Engineer: The starting design is a nanobody against a RelE/StbE family toxin from Candidatus Peregrinibacteria.

Target: MRIRIINTLPKFDKNWDSLSKESQTRAFKTIELFRVNPLHPSLRLHRLHGHLKKYWSISVDLHIRIILRFEGDTAHFFSIGTHALYKKK

Nanobody: EVQLVESGGGTVQPGGSLRLSCEVSGTSKKILREGWDRQAPGKQRELVATINNGDITFYADSVKGRFAISRDKDKNTVYLEMNNLKPEDTAVYYCDVQIPPGGGGGFEYSWGQGTQVTVSS

Folding the sequences together gives this model.
Amino acid sequence: MRIRIINTLPKFDKNWDSLSKESQTRAFKTIELFRVNPLHPSLRLHRLHGHLKKYWSISVDLHIRIILRFEGDTAHFFSIGTHALYKKK
Amino acid sequence: EVQLVESGGGTVQPGGSLRLSCEVSGTSKKILREGWDRQAPGKQRELVATINNGDITFYADSVKGRFAISRDKDKNTVYLEMNNLKPEDTAVYYCDVQIPPGGGGGFEYSWGQGTQVTVSS
């Protein structure tokens, strides 16, 4: 299934603005792969555990991930950043 | 609503060439990026090529050096020149665009109905 709409939440937008230019470039390429095929192997799409299990993670690189939720052909992007950022809340 | 009309598909022999065209209409919004993806029978859809407003291009590894994306901003038309075609390039090719969403942050994508490309000996 292709993604028709990506909605970015205010936290995602703040996270994005704090990324280096190089990280933003890699994230944009990740988003393009994601919208065409969310199951692309390099994304390593997987569901989170516990109280976050309605959320999914895709990888931008070894350190940076996007946290998201699906709603039909819409994806909601909640945050982007390092794993340590998401462990704290 | 956004309309995308693909053309230029067809059947060619291996080593042949095709030029796909996609005319975009029905929106006053600024188009942020245009592109092509494709889907072969029984396979997942894959990104082929994109071009943004700054003329920065991206190509899938499988088509690098053989395909070229371009656009004519005056005609709201994006092109895919496909050279040295191989049987594995056989697919339905979809033109797509990225536009700003109606509200909030993010992106909205639209695509056409596709054009068939068949490469067979």

With each chain numbered sequentially, how does it sit?

Analyst: The structures and outcomes here are all computed, with no experimental test. The binder's CDR3 runs along the target like an added strand, with Gly105, Phe107 and Tyr109 making backbone hydrogen bonds to target Thr8, Ile6 and Arg4. Binder Arg33, Asp37 and Asp96 form salt bridges with target Glu32, Arg2 and Arg35, respectively, and framework residues cover target Val36.

Engineer: The first round takes binder Gly106 to Thr. How does it compare with the start, our baseline?

Analyst: It is predicted to bind far more weakly. The glycine's backbone bonds to target Thr8, while the variant finds no reliable pose. This stretch of CDR3 may need glycine's flexibility or small size.

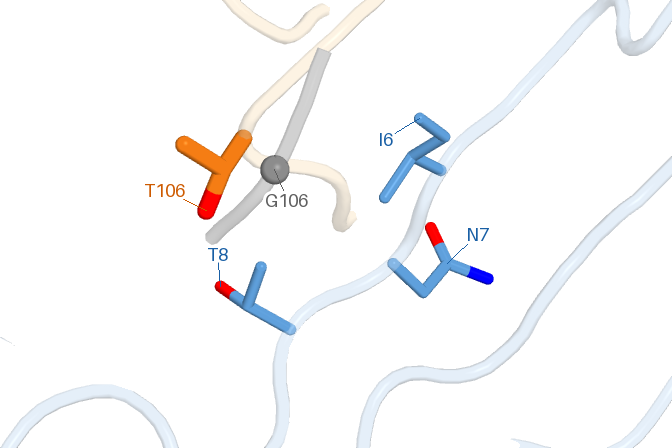
Gly106 to Thr, overlaid on the earlier pose near target Ile6, Asn7 and Thr8, with the old residue gray, the new orange and the target blue. Dashes in these pictures mark polar contacts in a single prediction; the description keeps to bonds found in a majority of the models.

Engineer: Should binder Thr50 to His, Glu108 to Met and Tyr109 to Thr together bind worse than the baseline?

Analyst: Yes, far worse, by prediction. In the baseline, Thr50 in CDR2 grazes the target, Glu108 rests on target Ile5, and Tyr109 lies against target Arg4, Ile6 and Arg35. The variant has no convincing pose, and no single mutation can be blamed.

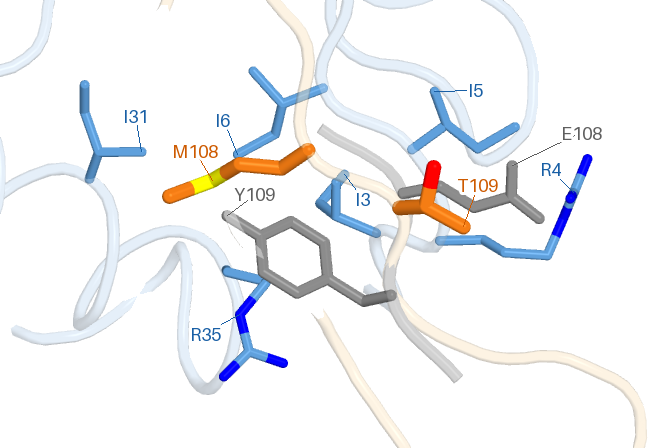
Tyr109 to Thr and Glu108 to Met near target Arg4, Ile5, Ile6 and Arg35.

Engineer: What does binder Gly105 to Asn do?

Analyst: It greatly boosts predicted binding and becomes the baseline. Asparagine keeps the backbone bond to target Thr8 and adds a hydrogen bond to target Asp13, whose carboxylate suits an amide donor. That probably outweighs Gly106 losing its bond to Thr8.

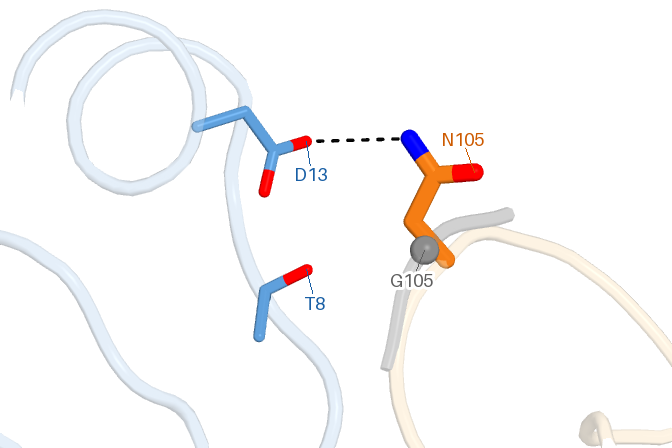
Gly105 to Asn beside target Thr8 and Asp13.

Engineer: Describe how binder Arg33 to Gln, in CDR1, compares.

Analyst: It is expected to bind more weakly, so Arg33 stays. Packing against target Glu32 gives way to a hydrogen bond, and binder Leu47 leaves target Val36. Losing a positive charge beside the glutamate may contribute.

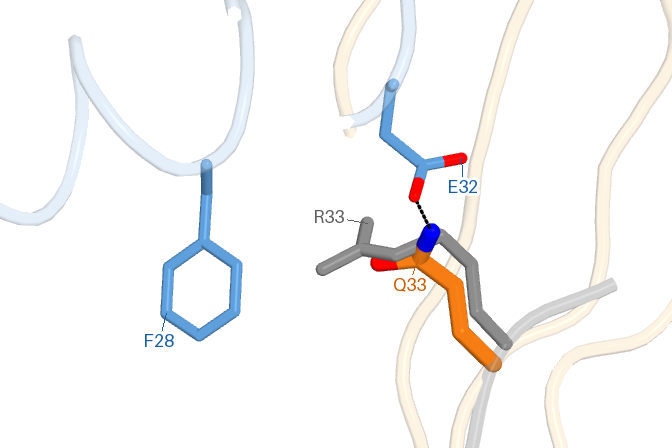
Arg33 to Gln beside target Phe28 and Glu32.

Engineer: Would binder Lys29 to Arg, also in CDR1, bind worse?

Analyst: Yes, the prediction is worse, and it is dropped. Neither side chain holds a lasting contact with the target, and binder Arg33 even regains its salt bridge to target Glu32, so the contacts don't explain the loss.

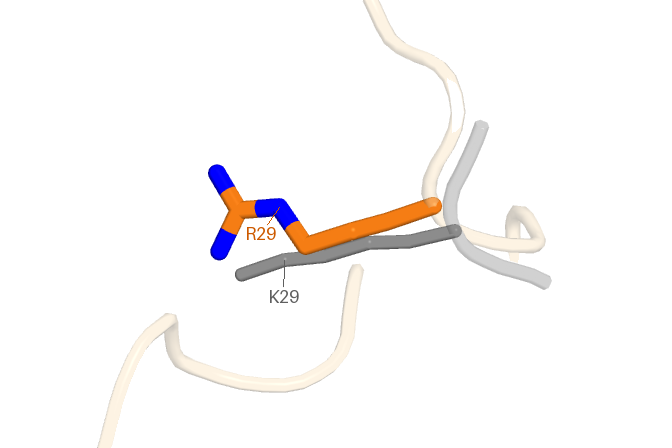
Lys29 to Arg, with no target residue near enough to draw.

Engineer: How does binder Asp96 to Glu change binding?

Analyst: It badly erodes predicted binding. In the baseline, this aspartate at the base of CDR3 bridges target Arg2 and Arg35, but glutamate yields no dependable pose. The charge is the same, so the extra length probably fits poorly.

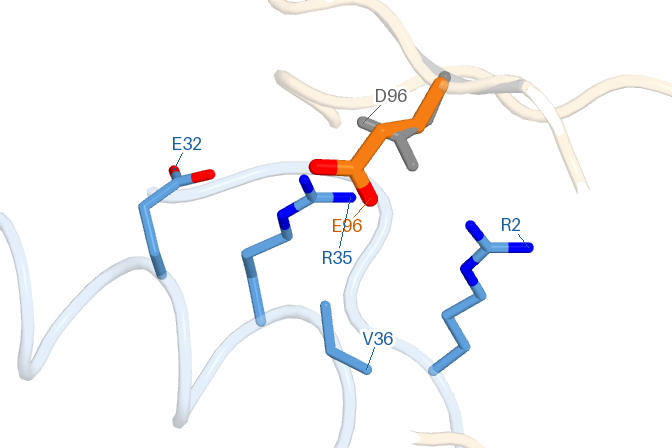
Asp96 to Glu, overlaid on the earlier pose near target Arg2 and Arg35.

Engineer: How does binder Tyr109 to Gln compare with the baseline?

Analyst: It should bind far more weakly, and the complex has no trustworthy pose. Tyrosine bonds to the backbone of target Arg4 and packs against Arg4, Ile6 and Arg35. A flexible amide is probably a poor substitute for that broad ring.

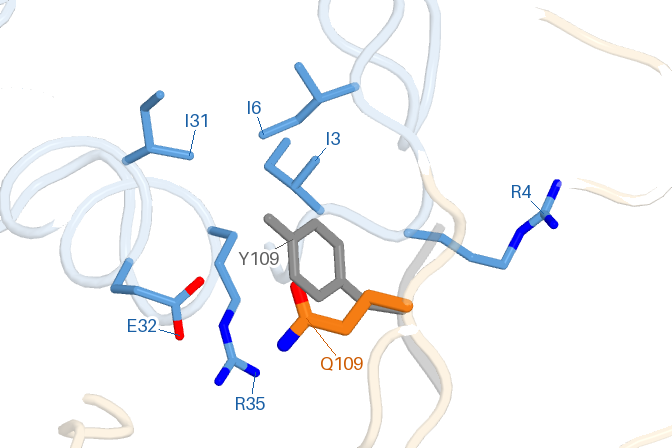
Tyr109 to Gln, overlaid on the earlier pose near target Arg4, Ile6 and Arg35.

Engineer: Should binder Arg33 to Gln, Ile99 to Thr and Phe107 to Tyr together bind worse?

Analyst: No, the prediction is better, and all three enter the baseline. Gln33 now packs against target Phe28 and hydrogen-bonds to target Glu32. Binder Tyr109 also bonds to Glu32, though it stops packing on target Arg4. Position 107 keeps its backbone bond to target Ile6, and position 99 has no stable contact either way. Gln33 alone was unfavorable, so its partners seem to matter, but their shares can't be separated.

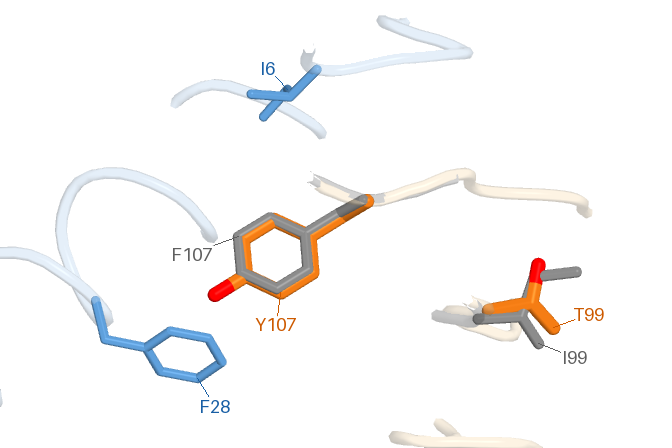
Phe107 to Tyr and Ile99 to Thr, with target Ile6 and Phe28.

Engineer: What does binder Gly106 to Thr do on this baseline?

Analyst: It sharply erodes predicted binding again. Glycine only brushes target Ile6 and Thr8, whereas threonine hydrogen-bonds to target Asn7, but binder Gln33 comes off target Phe28. A branched side chain may distort the loop at a cost the new bond can't repay.

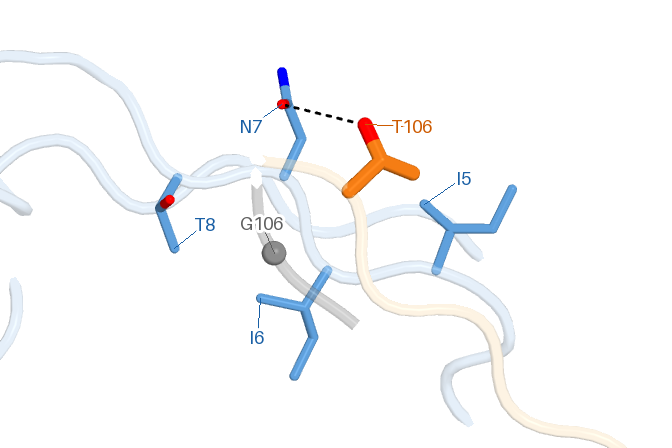
Gly106 to Thr near target Ile6, Asn7 and Thr8.

Engineer: Describe how binder Phe58 to Leu, in CDR2, compares.

Analyst: It is modelled as binding about as well as the baseline, which stands. Both side chains lean on target Lys29, and leucine also reaches target Glu32. An aromatic ring seems unnecessary here.

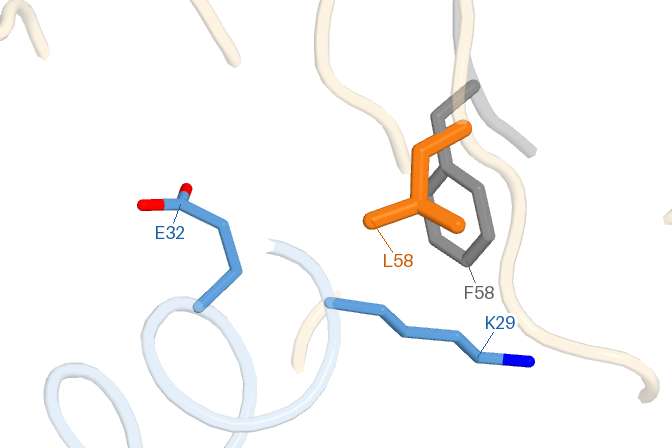
Phe58 to Leu beside target Lys29 and Glu32.

Engineer: Would binder Gln33 to Asp bind worse?

Analyst: Yes, far worse in the prediction. Glutamine's contacts with target Phe28 and Glu32 give way to a negative charge next to Glu32, and binder Tyr109 loses its bond to that glutamate. Charge repulsion is the likely cause.

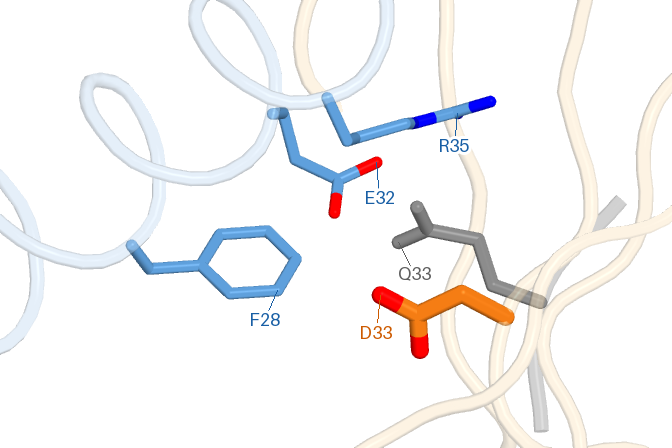
Gln33 to Asp near target Phe28, Glu32 and Arg35.

Engineer: What does binder Tyr109 to Gln do on the present baseline?

Analyst: It erodes predicted binding, so tyrosine stays. Glutamine keeps the backbone bond to target Arg4 and adds hydrogen bonds to target Ile3 and Arg35, but gives up tyrosine's contacts with target Ile6 and Glu32. Elsewhere, binder Glu108 gains a salt bridge to Arg4, while binder Asp37 loses its own to target Arg2. The new polar contacts apparently don't make up for the ring.

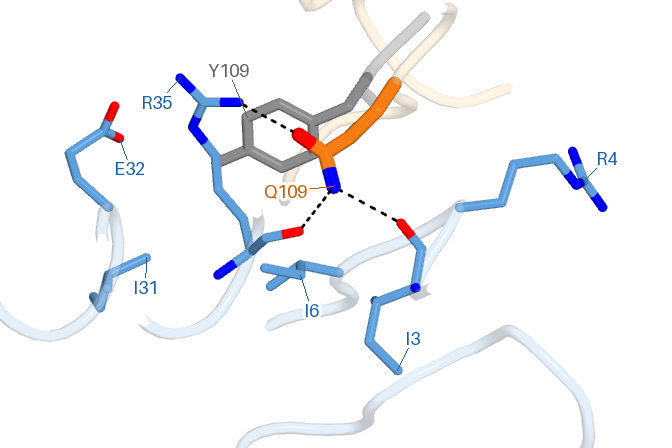
Tyr109 to Gln near target Ile3, Arg4, Ile6, Glu32 and Arg35.

Engineer: How does binder Tyr107 to Val compare?

Analyst: It is expected to bind far more weakly. The backbone bond to target Ile6 survives, but binder Asn105 loses target Asp13. A large aromatic side chain may help hold this part of the loop in place.

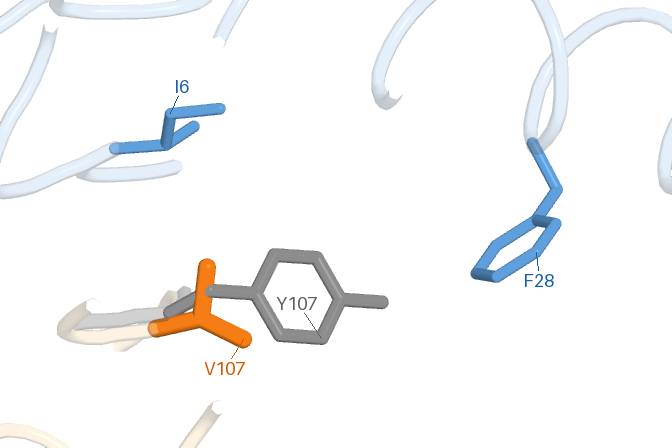
Tyr107 to Val beside target Ile6 and Phe28.

Engineer: Should binder Phe58 to Ala, Asn105 to Phe and Tyr109 to Phe together bind worse?

Analyst: Yes, much worse by prediction, with no credible pose. The mutations remove the ring resting on target Lys29, the amide suited to target Asp13 and the hydroxyl that can reach target Glu32. Any of these could contribute.

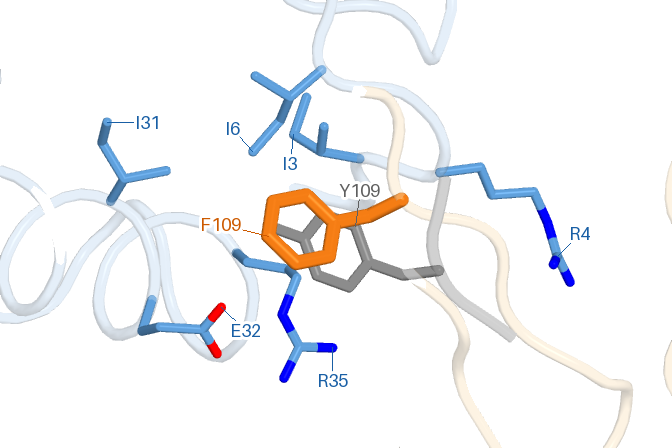
Tyr109 to Phe near target Arg4, Ile6, Glu32 and Arg35.

Engineer: How does binder Thr50 to Pro change binding?

Analyst: It leaves predicted binding about as is and isn't kept. Threonine skims target Glu32 and Arg35, whereas proline packs against Glu32. Binder Leu47 and Phe58 gain packing too, but binder Tyr109 loses its bond to Glu32, so the changes may cancel.

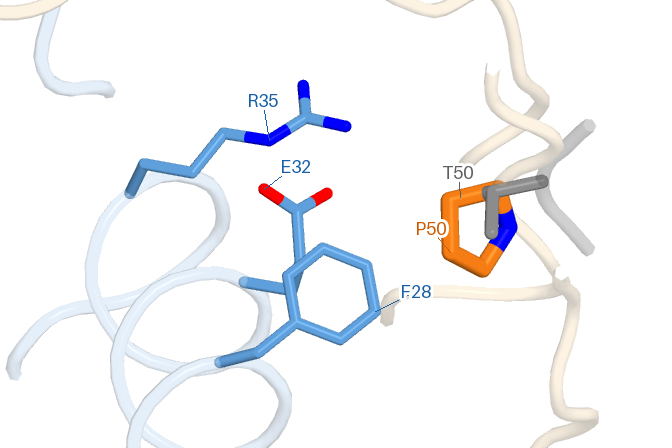
Thr50 to Pro near target Phe28, Glu32 and Arg35.

Engineer: Describe how binder Gln98 to Met, in CDR3, compares.

Analyst: It is predicted to bind more tightly and becomes the baseline. Glutamine hardly meets target Phe28 and Glu32, while methionine settles against Phe28, and binder Tyr107 joins it there. A flexible nonpolar side chain probably suits that ring better than an amide does.

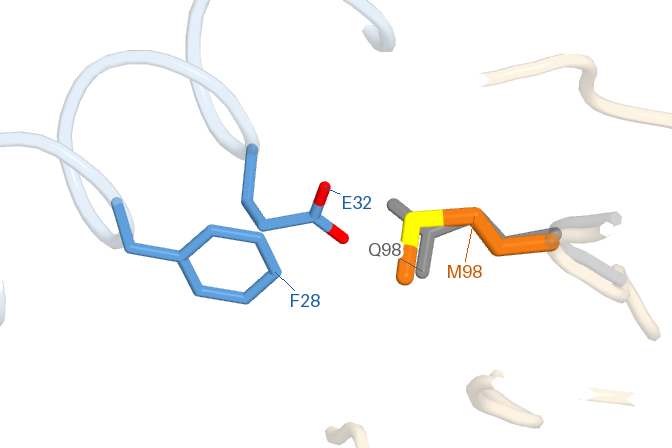
Gln98 to Met beside target Phe28 and Glu32.

Engineer: Which design is best overall?

Analyst: That one, carrying Arg33 to Gln, Gln98 to Met, Ile99 to Thr, Gly105 to Asn and Phe107 to Tyr. Its modelled interface is confident, and its predicted binding is far better than the start's.

Final design: EVQLVESGGGTVQPGGSLRLSCEVSGTSKKILQEGWDRQAPGKQRELVATINNGDITFYADSVKGRFAISRDKDKNTVYLEMNNLKPEDTAVYYCDVMTPPGGGNGYEYSWGQGTQVTVSS

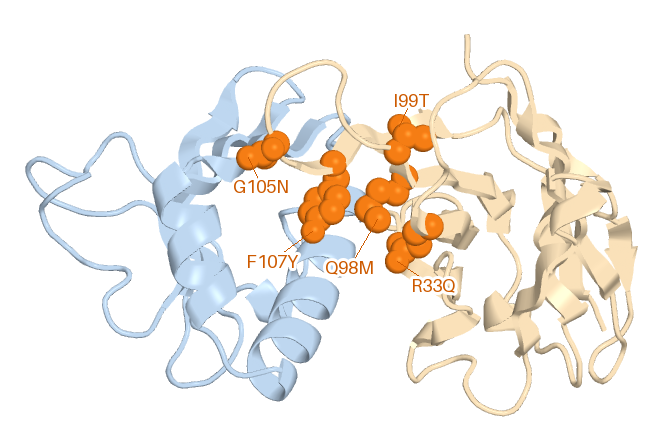
The final complex, with the target pale blue, the binder pale orange and side chains that differ from the start as orange spheres.

Engineer: So what does this target want from a binder?

Analyst: The predictions favor a CDR3 that pairs its backbone with target Arg4, Ile6 and Thr8. Along it, they favor Asn105 for target Asp13, glycine at 106, an aromatic at 107, and Tyr109 against target Ile6, Glu32 and Arg35. Target Phe28 is best covered by binder Met98, Tyr107 and Gln33, though that glutamine is favored only in combination. Binder Asp37 and the short acid Asp96 meet target Arg2 and Arg35, while positions 50 and 58 allow some variation. The predictions argue against an acid at 33, a longer acid at 96, threonine at 106, and trading the ring at 107 for valine or at 109 for glutamine.